Nanobody variants against an XRE family transcriptional regulator

A leucine set among acidic residues near the C terminus marked the site on this target, an XRE family transcriptional regulator from Bacillota. The binder was a nanobody (VHH). All structures and binding effects described here were inferred by computation, and none was measured.

Target sequence: MSSTNYDTAKIKLERARQGKSIVQLAEEANLSPKTVIRIEHNKVIPRPQTVGKIAAALGKDIEEFIILETD

Starting nanobody: AVQLQASGGGFVQPGGSLRLSCAASGFTVSLGDMGWFRQAPGKEREFVSAIRGSDGTTYYADSVKGRFTISRDNSKNTVYLQMNSLRAEDTATYYCARTRIVYVRNPSLEEEYAVWGQGTQVTVSS

Co-folded model of the target and the binder:
Amino acid sequence: MSSTNYDTAKIKLERARQGKSIVQLAEEANLSPKTVIRIEHNKVIPRPQTVGKIAAALGKDIEEFIILETD
Amino acid sequence: AVQLQASGGGFVQPGGSLRLSCAASGFTVSLGDMGWFRQAPGKEREFVSAIRGSDGTTYYADSVKGRFTISRDNSKNTVYLQMNSLRAEDTATYYCARTRIVYVRNPSLEEEYAVWGQGTQVTVSS
């Protein structure tokens, strides 16, 4: 696997379900709020480490955000 | 290509047994969660069983608990459904599927699955 697709829409929905603002998630994930905004709006392809920090801040494993190939 | 092929269906009397196979190609069967669903004529497709890719945890619909066993053989890249004590109400087309993402919180939810095999018919009749 030379690249990994992440379900950034699911990241946004999970943050919203937990009642966290972008600023709150960014602080908990040790990321800038701008980074979180760009990821949620699908403006960047995040590094695995960045998604891992977000997943940990949401109390989730990174695997819940990894999209598998279908063809 | 990413494909699943279900096989092993057939005609069996009540109380009998069948073993279904779901052979995966184009991906490793332990990536993602794998599930069995079934659909009888005129009914909605329903969850039967699932096995978690990451740790092998198994899940069963209440209607099949104790009678069906899901398993995985990674060397053959295949998932199995052993069906024992079959009943008329188990008659259906059985489908295997793999989830869209690596790990789903509830593998019984049909909408979590993105790759579907062709069905294999199971008919239980006297």

Residues are numbered sequentially along each chain, not by an antibody scheme. In the starting model, the binder's CDR3 loop ran alongside that leucine, target L68, and formed backbone hydrogen bonds with target E63, I66 and L68. Each trial made one substitution in the running best, initially the starting nanobody.

Trial 1. R100N replaced a CDR3 arginine that formed a salt bridge with target D7 and a backbone hydrogen bond with target L68. The substitution was predicted to impair binding severely and was dropped. No reliable complex emerged. Asparagine is short and uncharged, so losing the salt bridge was a plausible cause.

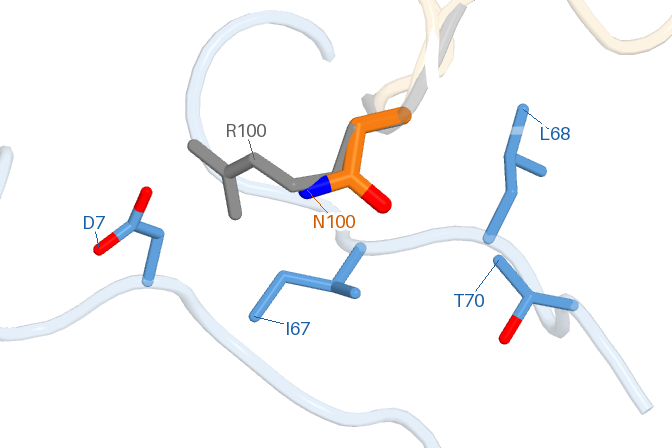
R100N is overlaid on the earlier pose beside target D7, I67, L68 and T70, with the old side chain gray, the new one orange and target residues blue. Dashes in these pictures mark polar contacts in a single prediction; the text follows the consensus of the predictions, so the two can differ.

Trial 2. R98K changed a CDR3 arginine that lay against target L68 and hydrogen-bonded to the backbone of target E69. It was expected to reduce affinity greatly, so R98 stayed. The variant could not be placed with confidence. Since lysine keeps the positive charge, arginine's reach and flat, hydrogen-bonding guanidinium group probably mattered more than charge alone.

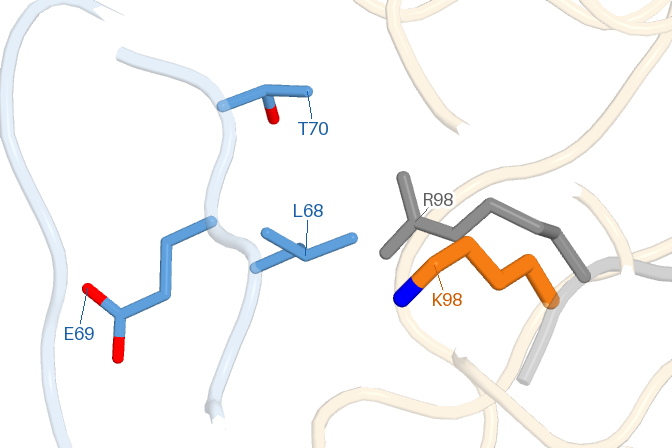
R98K is shown with target L68, E69 and T70.

Trial 3. T99F put an aromatic ring at a CDR3 position where threonine only grazed target L68. This was predicted to be strongly deleterious and was discarded. The binding mode became uncertain, which so marginal a contact did not explain. The ring may have disturbed the shape of the loop between binder R98 and R100.

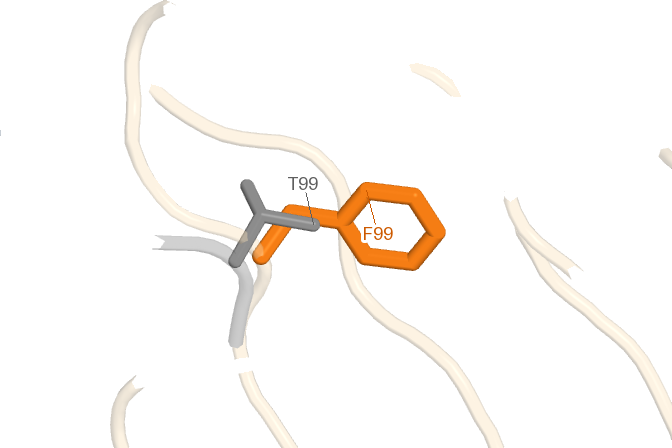
T99F is overlaid on the earlier pose, with no target residue near enough to draw.

Trial 4. V102H altered a CDR3 valine that nestled against target E63, I66 and L68 and shared a backbone hydrogen bond with I66. Binding was predicted to be much impaired, and the running best was unchanged. There was no dependable pose to inspect, but a polar ring likely suited the hydrophobic side chains of I66 and L68 poorly.

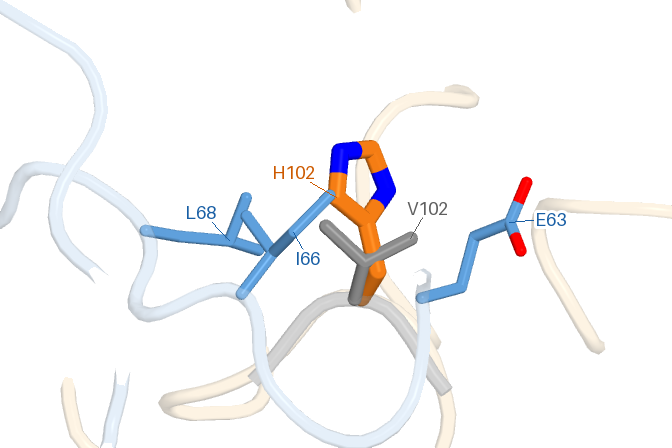
V102H appears beside target E63, I66 and L68.

Trial 5. L31W enlarged a CDR1 residue that made only glancing contact with target L68. The change was predicted to be neutral, and leucine was retained. Tryptophan also just brushed L68, suggesting that its extra bulk found room without adding useful contact.

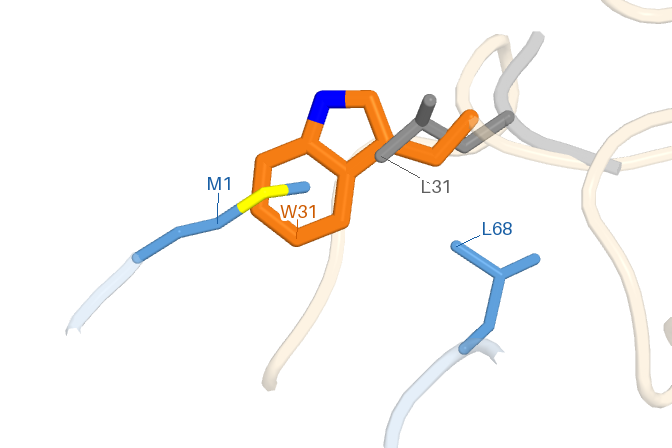
L31W is shown with target M1 and L68.

Trial 6. V102L added one carbon to the binder valine resting on target E63, I66 and L68. It was predicted to improve binding, and the variant became the running best. Leucine kept those contacts and the backbone hydrogen bond to I66, while binder R105 gained a salt bridge with target E64. The longer side chain may have fitted the hydrophobic patch better and let the neighboring part of the loop settle closer.

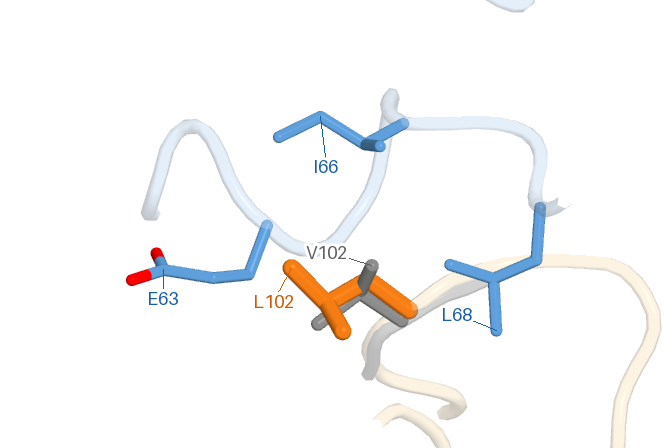
V102L is drawn against target E63, I66 and L68.

Trial 7. L102I exchanged the new leucine, in contact with target E63, I66 and L68, for its isomer. Affinity was expected to fall sharply, so leucine remained. No trustworthy arrangement of the two proteins was found. The side chains match in size, but isoleucine branches next to the backbone, which pointed to shape as the cause. Valine branches there too and had been accommodated, so the difficulty was perhaps that branch combined with an extra carbon.

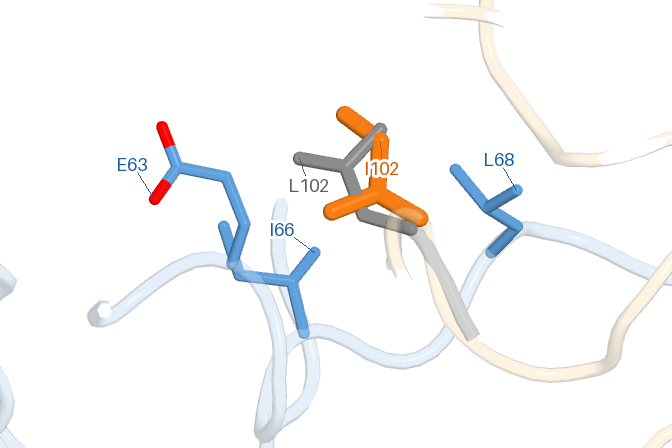
L102I is shown with target E63, I66 and L68.

Trial 8. L102W placed the largest aromatic side chain where leucine met target E63, I66 and L68. The substitution was predicted to be highly deleterious and was not kept. The variant had no well-defined pose. Tryptophan's rigid double ring was probably hard to fit while the two backbones stayed paired.

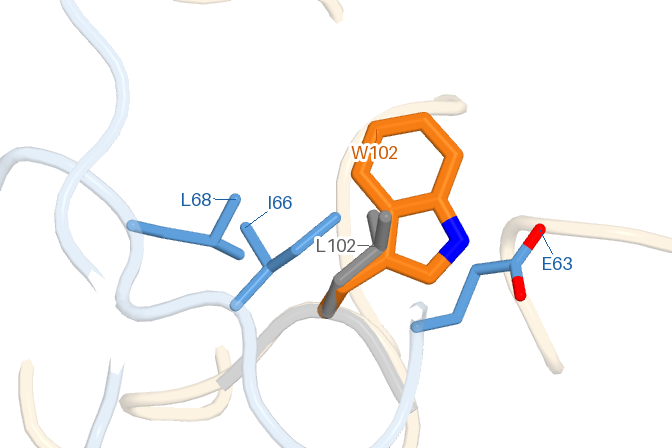
L102W appears with target E63, I66 and L68.

Trial 9. Y103Q replaced a CDR3 tyrosine that leaned on target E63 and E64 and made a backbone hydrogen bond with E63. Affinity was expected to stay about the same, and the running best stood. Glutamine preserved both interactions with E63 but lost the contact with E64. The aromatic ring apparently offered little net advantage.

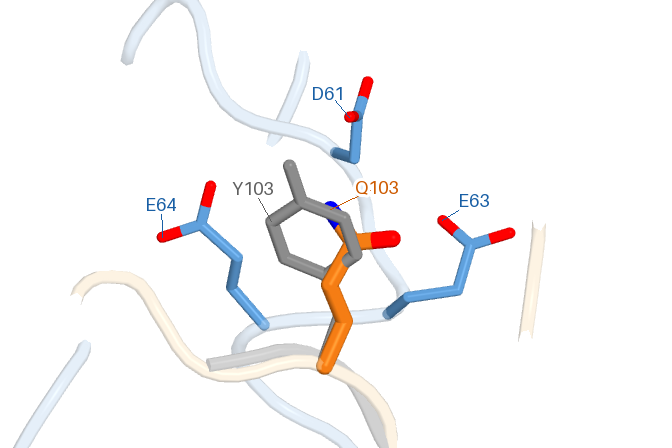
Y103Q is shown beside target D61, E63 and E64.

Trial 10. Y103L exchanged the same tyrosine, lying on target E63 and E64, for an aliphatic residue. This was predicted to be beneficial and was carried forward with V102L. Leucine kept the tyrosine's contacts and backbone hydrogen bond and also reached target D61, although binder I101 lost contact with target I66. Acidic side chains have nonpolar carbons beneath their charged tips, and leucine may have fitted these more snugly than tyrosine or glutamine.

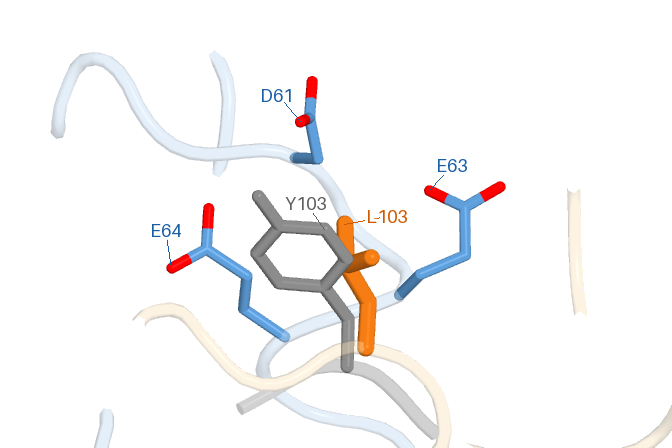
Y103L is drawn with target D61, E63 and E64.

Trial 11. S108D introduced a negative charge at a CDR3 position with no lasting target contact. It was predicted to be neutral, and serine stayed. Aspartate did not engage the target either, so it was presumably too far from the acidic site to be repelled.

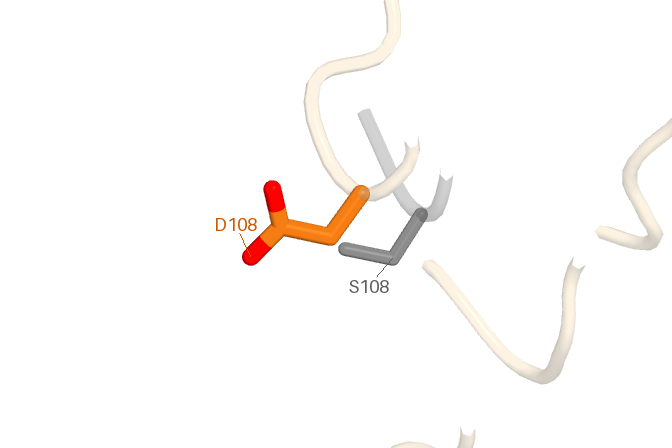
S108D is shown with no target residue close enough to draw.

Trial 12. T99Y changed the binder threonine at the fringe of target L68. It was predicted to impair binding greatly and was set aside. As with phenylalanine, the complex could not be modelled reliably. The two results suggested that this part of the loop could not accommodate a large ring, with or without a hydroxyl group.

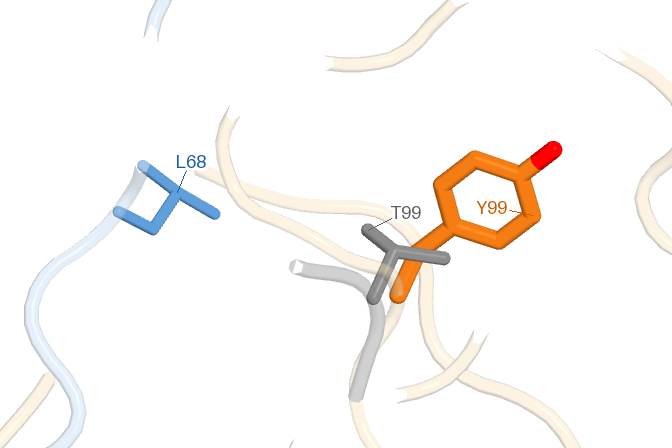
T99Y is overlaid on the earlier pose near target L68.

Trial 13. L102Y substituted tyrosine for the binder leucine seated on target E63, I66 and L68. It was expected to reduce affinity, though less drastically than isoleucine or tryptophan, and leucine was kept. Tyrosine touched the same residues and held the backbone hydrogen bond, but binder L31 lost the contact it had by then developed with target L68. The ring may have crowded the packing around L68.

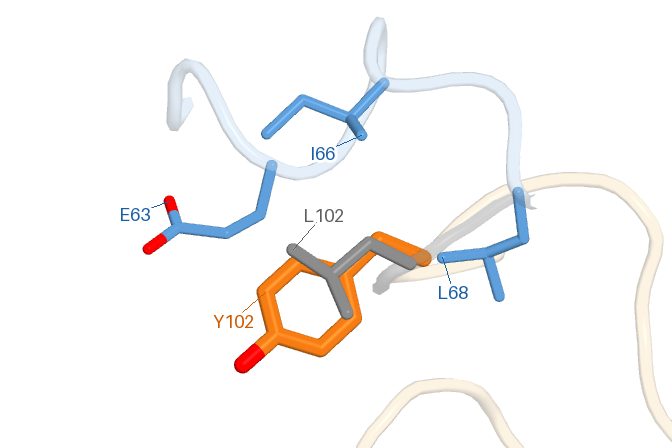
L102Y appears beside target E63, I66 and L68.

Trial 14. L31V shortened the CDR1 leucine, which rested on target L68 in the running best. The predicted effect was neutral, so the substitution was not adopted. Valine still reached L68, while binder framework residue V2 lost a contact with target D71. Together with the tryptophan result, this suggested that position 31 was tolerant of size.

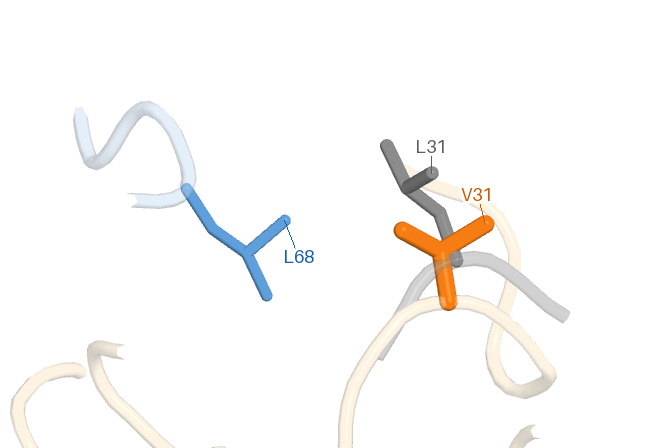
L31V is shown with target L68.

Trial 15. L103H put a polar ring in place of the binder leucine touching target D61, E63 and E64. It was predicted to be strongly deleterious, leaving the running best as it was. Histidine retained the E63 and E64 contacts and the backbone hydrogen bond but no longer reached D61. Elsewhere, binder I101 gained contacts with target K10 and I66, and binder V2 parted from target D71. Poorer packing and a shifted loop may have contributed, although the contacts did not fully explain so large an effect.

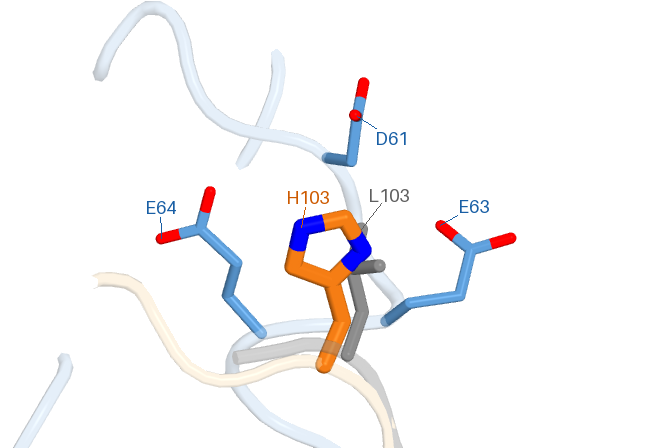
L103H is drawn beside target D61, E63 and E64.

Trial 16. D33T removed a negative charge from a CDR1 position that had no persistent contact with the target. The substitution was expected to enhance affinity and joined the running best. Threonine made no stable contact either, so direct interactions did not account for the gain. Weaker long-range repulsion from the acidic site or better support for the binding loops were possible reasons. Since S108D had been neutral, any charge effect likely depended on location.

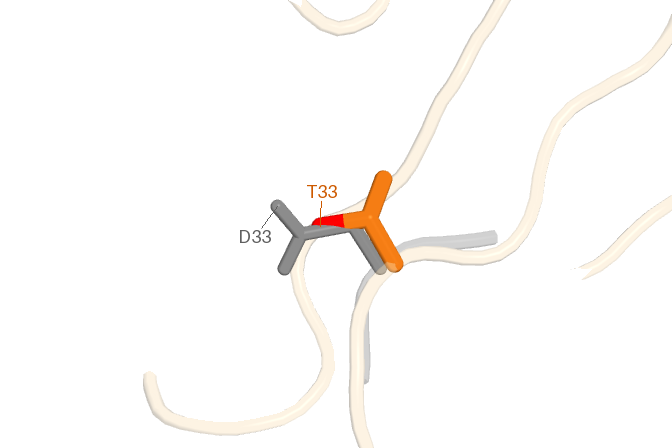
D33T is shown with no target residue near enough to draw.

The best design overall carried D33T+V102L+Y103L. It was predicted to bind far better than the starting nanobody, and its interface was modelled with confidence.

Final nanobody: AVQLQASGGGFVQPGGSLRLSCAASGFTVSLGTMGWFRQAPGKEREFVSAIRGSDGTTYYADSVKGRFTISRDNSKNTVYLQMNSLRAEDTATYYCARTRILLVRNPSLEEEYAVWGQGTQVTVSS

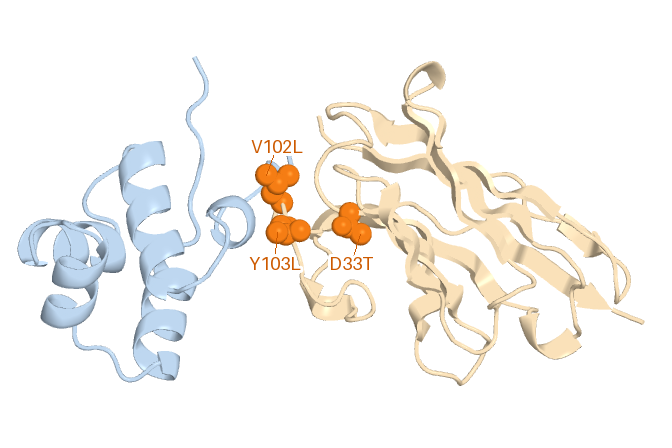
The whole final complex is shown with the target pale blue, the binder pale orange and the side chains that differ from the start as orange spheres.

Against this target, the predictions favored a CDR3 whose backbone at positions 100, 102 and 103 paired with target L68, I66 and E63, respectively. Arginines supplied polar anchors: binder R98 reached the backbone of target E69, R100 formed a salt bridge with target D7, and R105 formed salt bridges with target D61 and E64. Leucine was the preferred side chain both at binder position 102, over target I66 and L68, and at 103, against the acidic residues. Binder I101 covered target E64 and I67, and binder V2 and V115 met target T70, although these three, like R105, were never varied.

Away from that core, the predictions favored threonine over aspartate at binder position 33 and were indifferent to the changes tried at 31 and 108. They argued against lysine at 98, large aromatic rings at 99, asparagine at 100, isoleucine or aromatic side chains at 102, and histidine at either 102 or 103.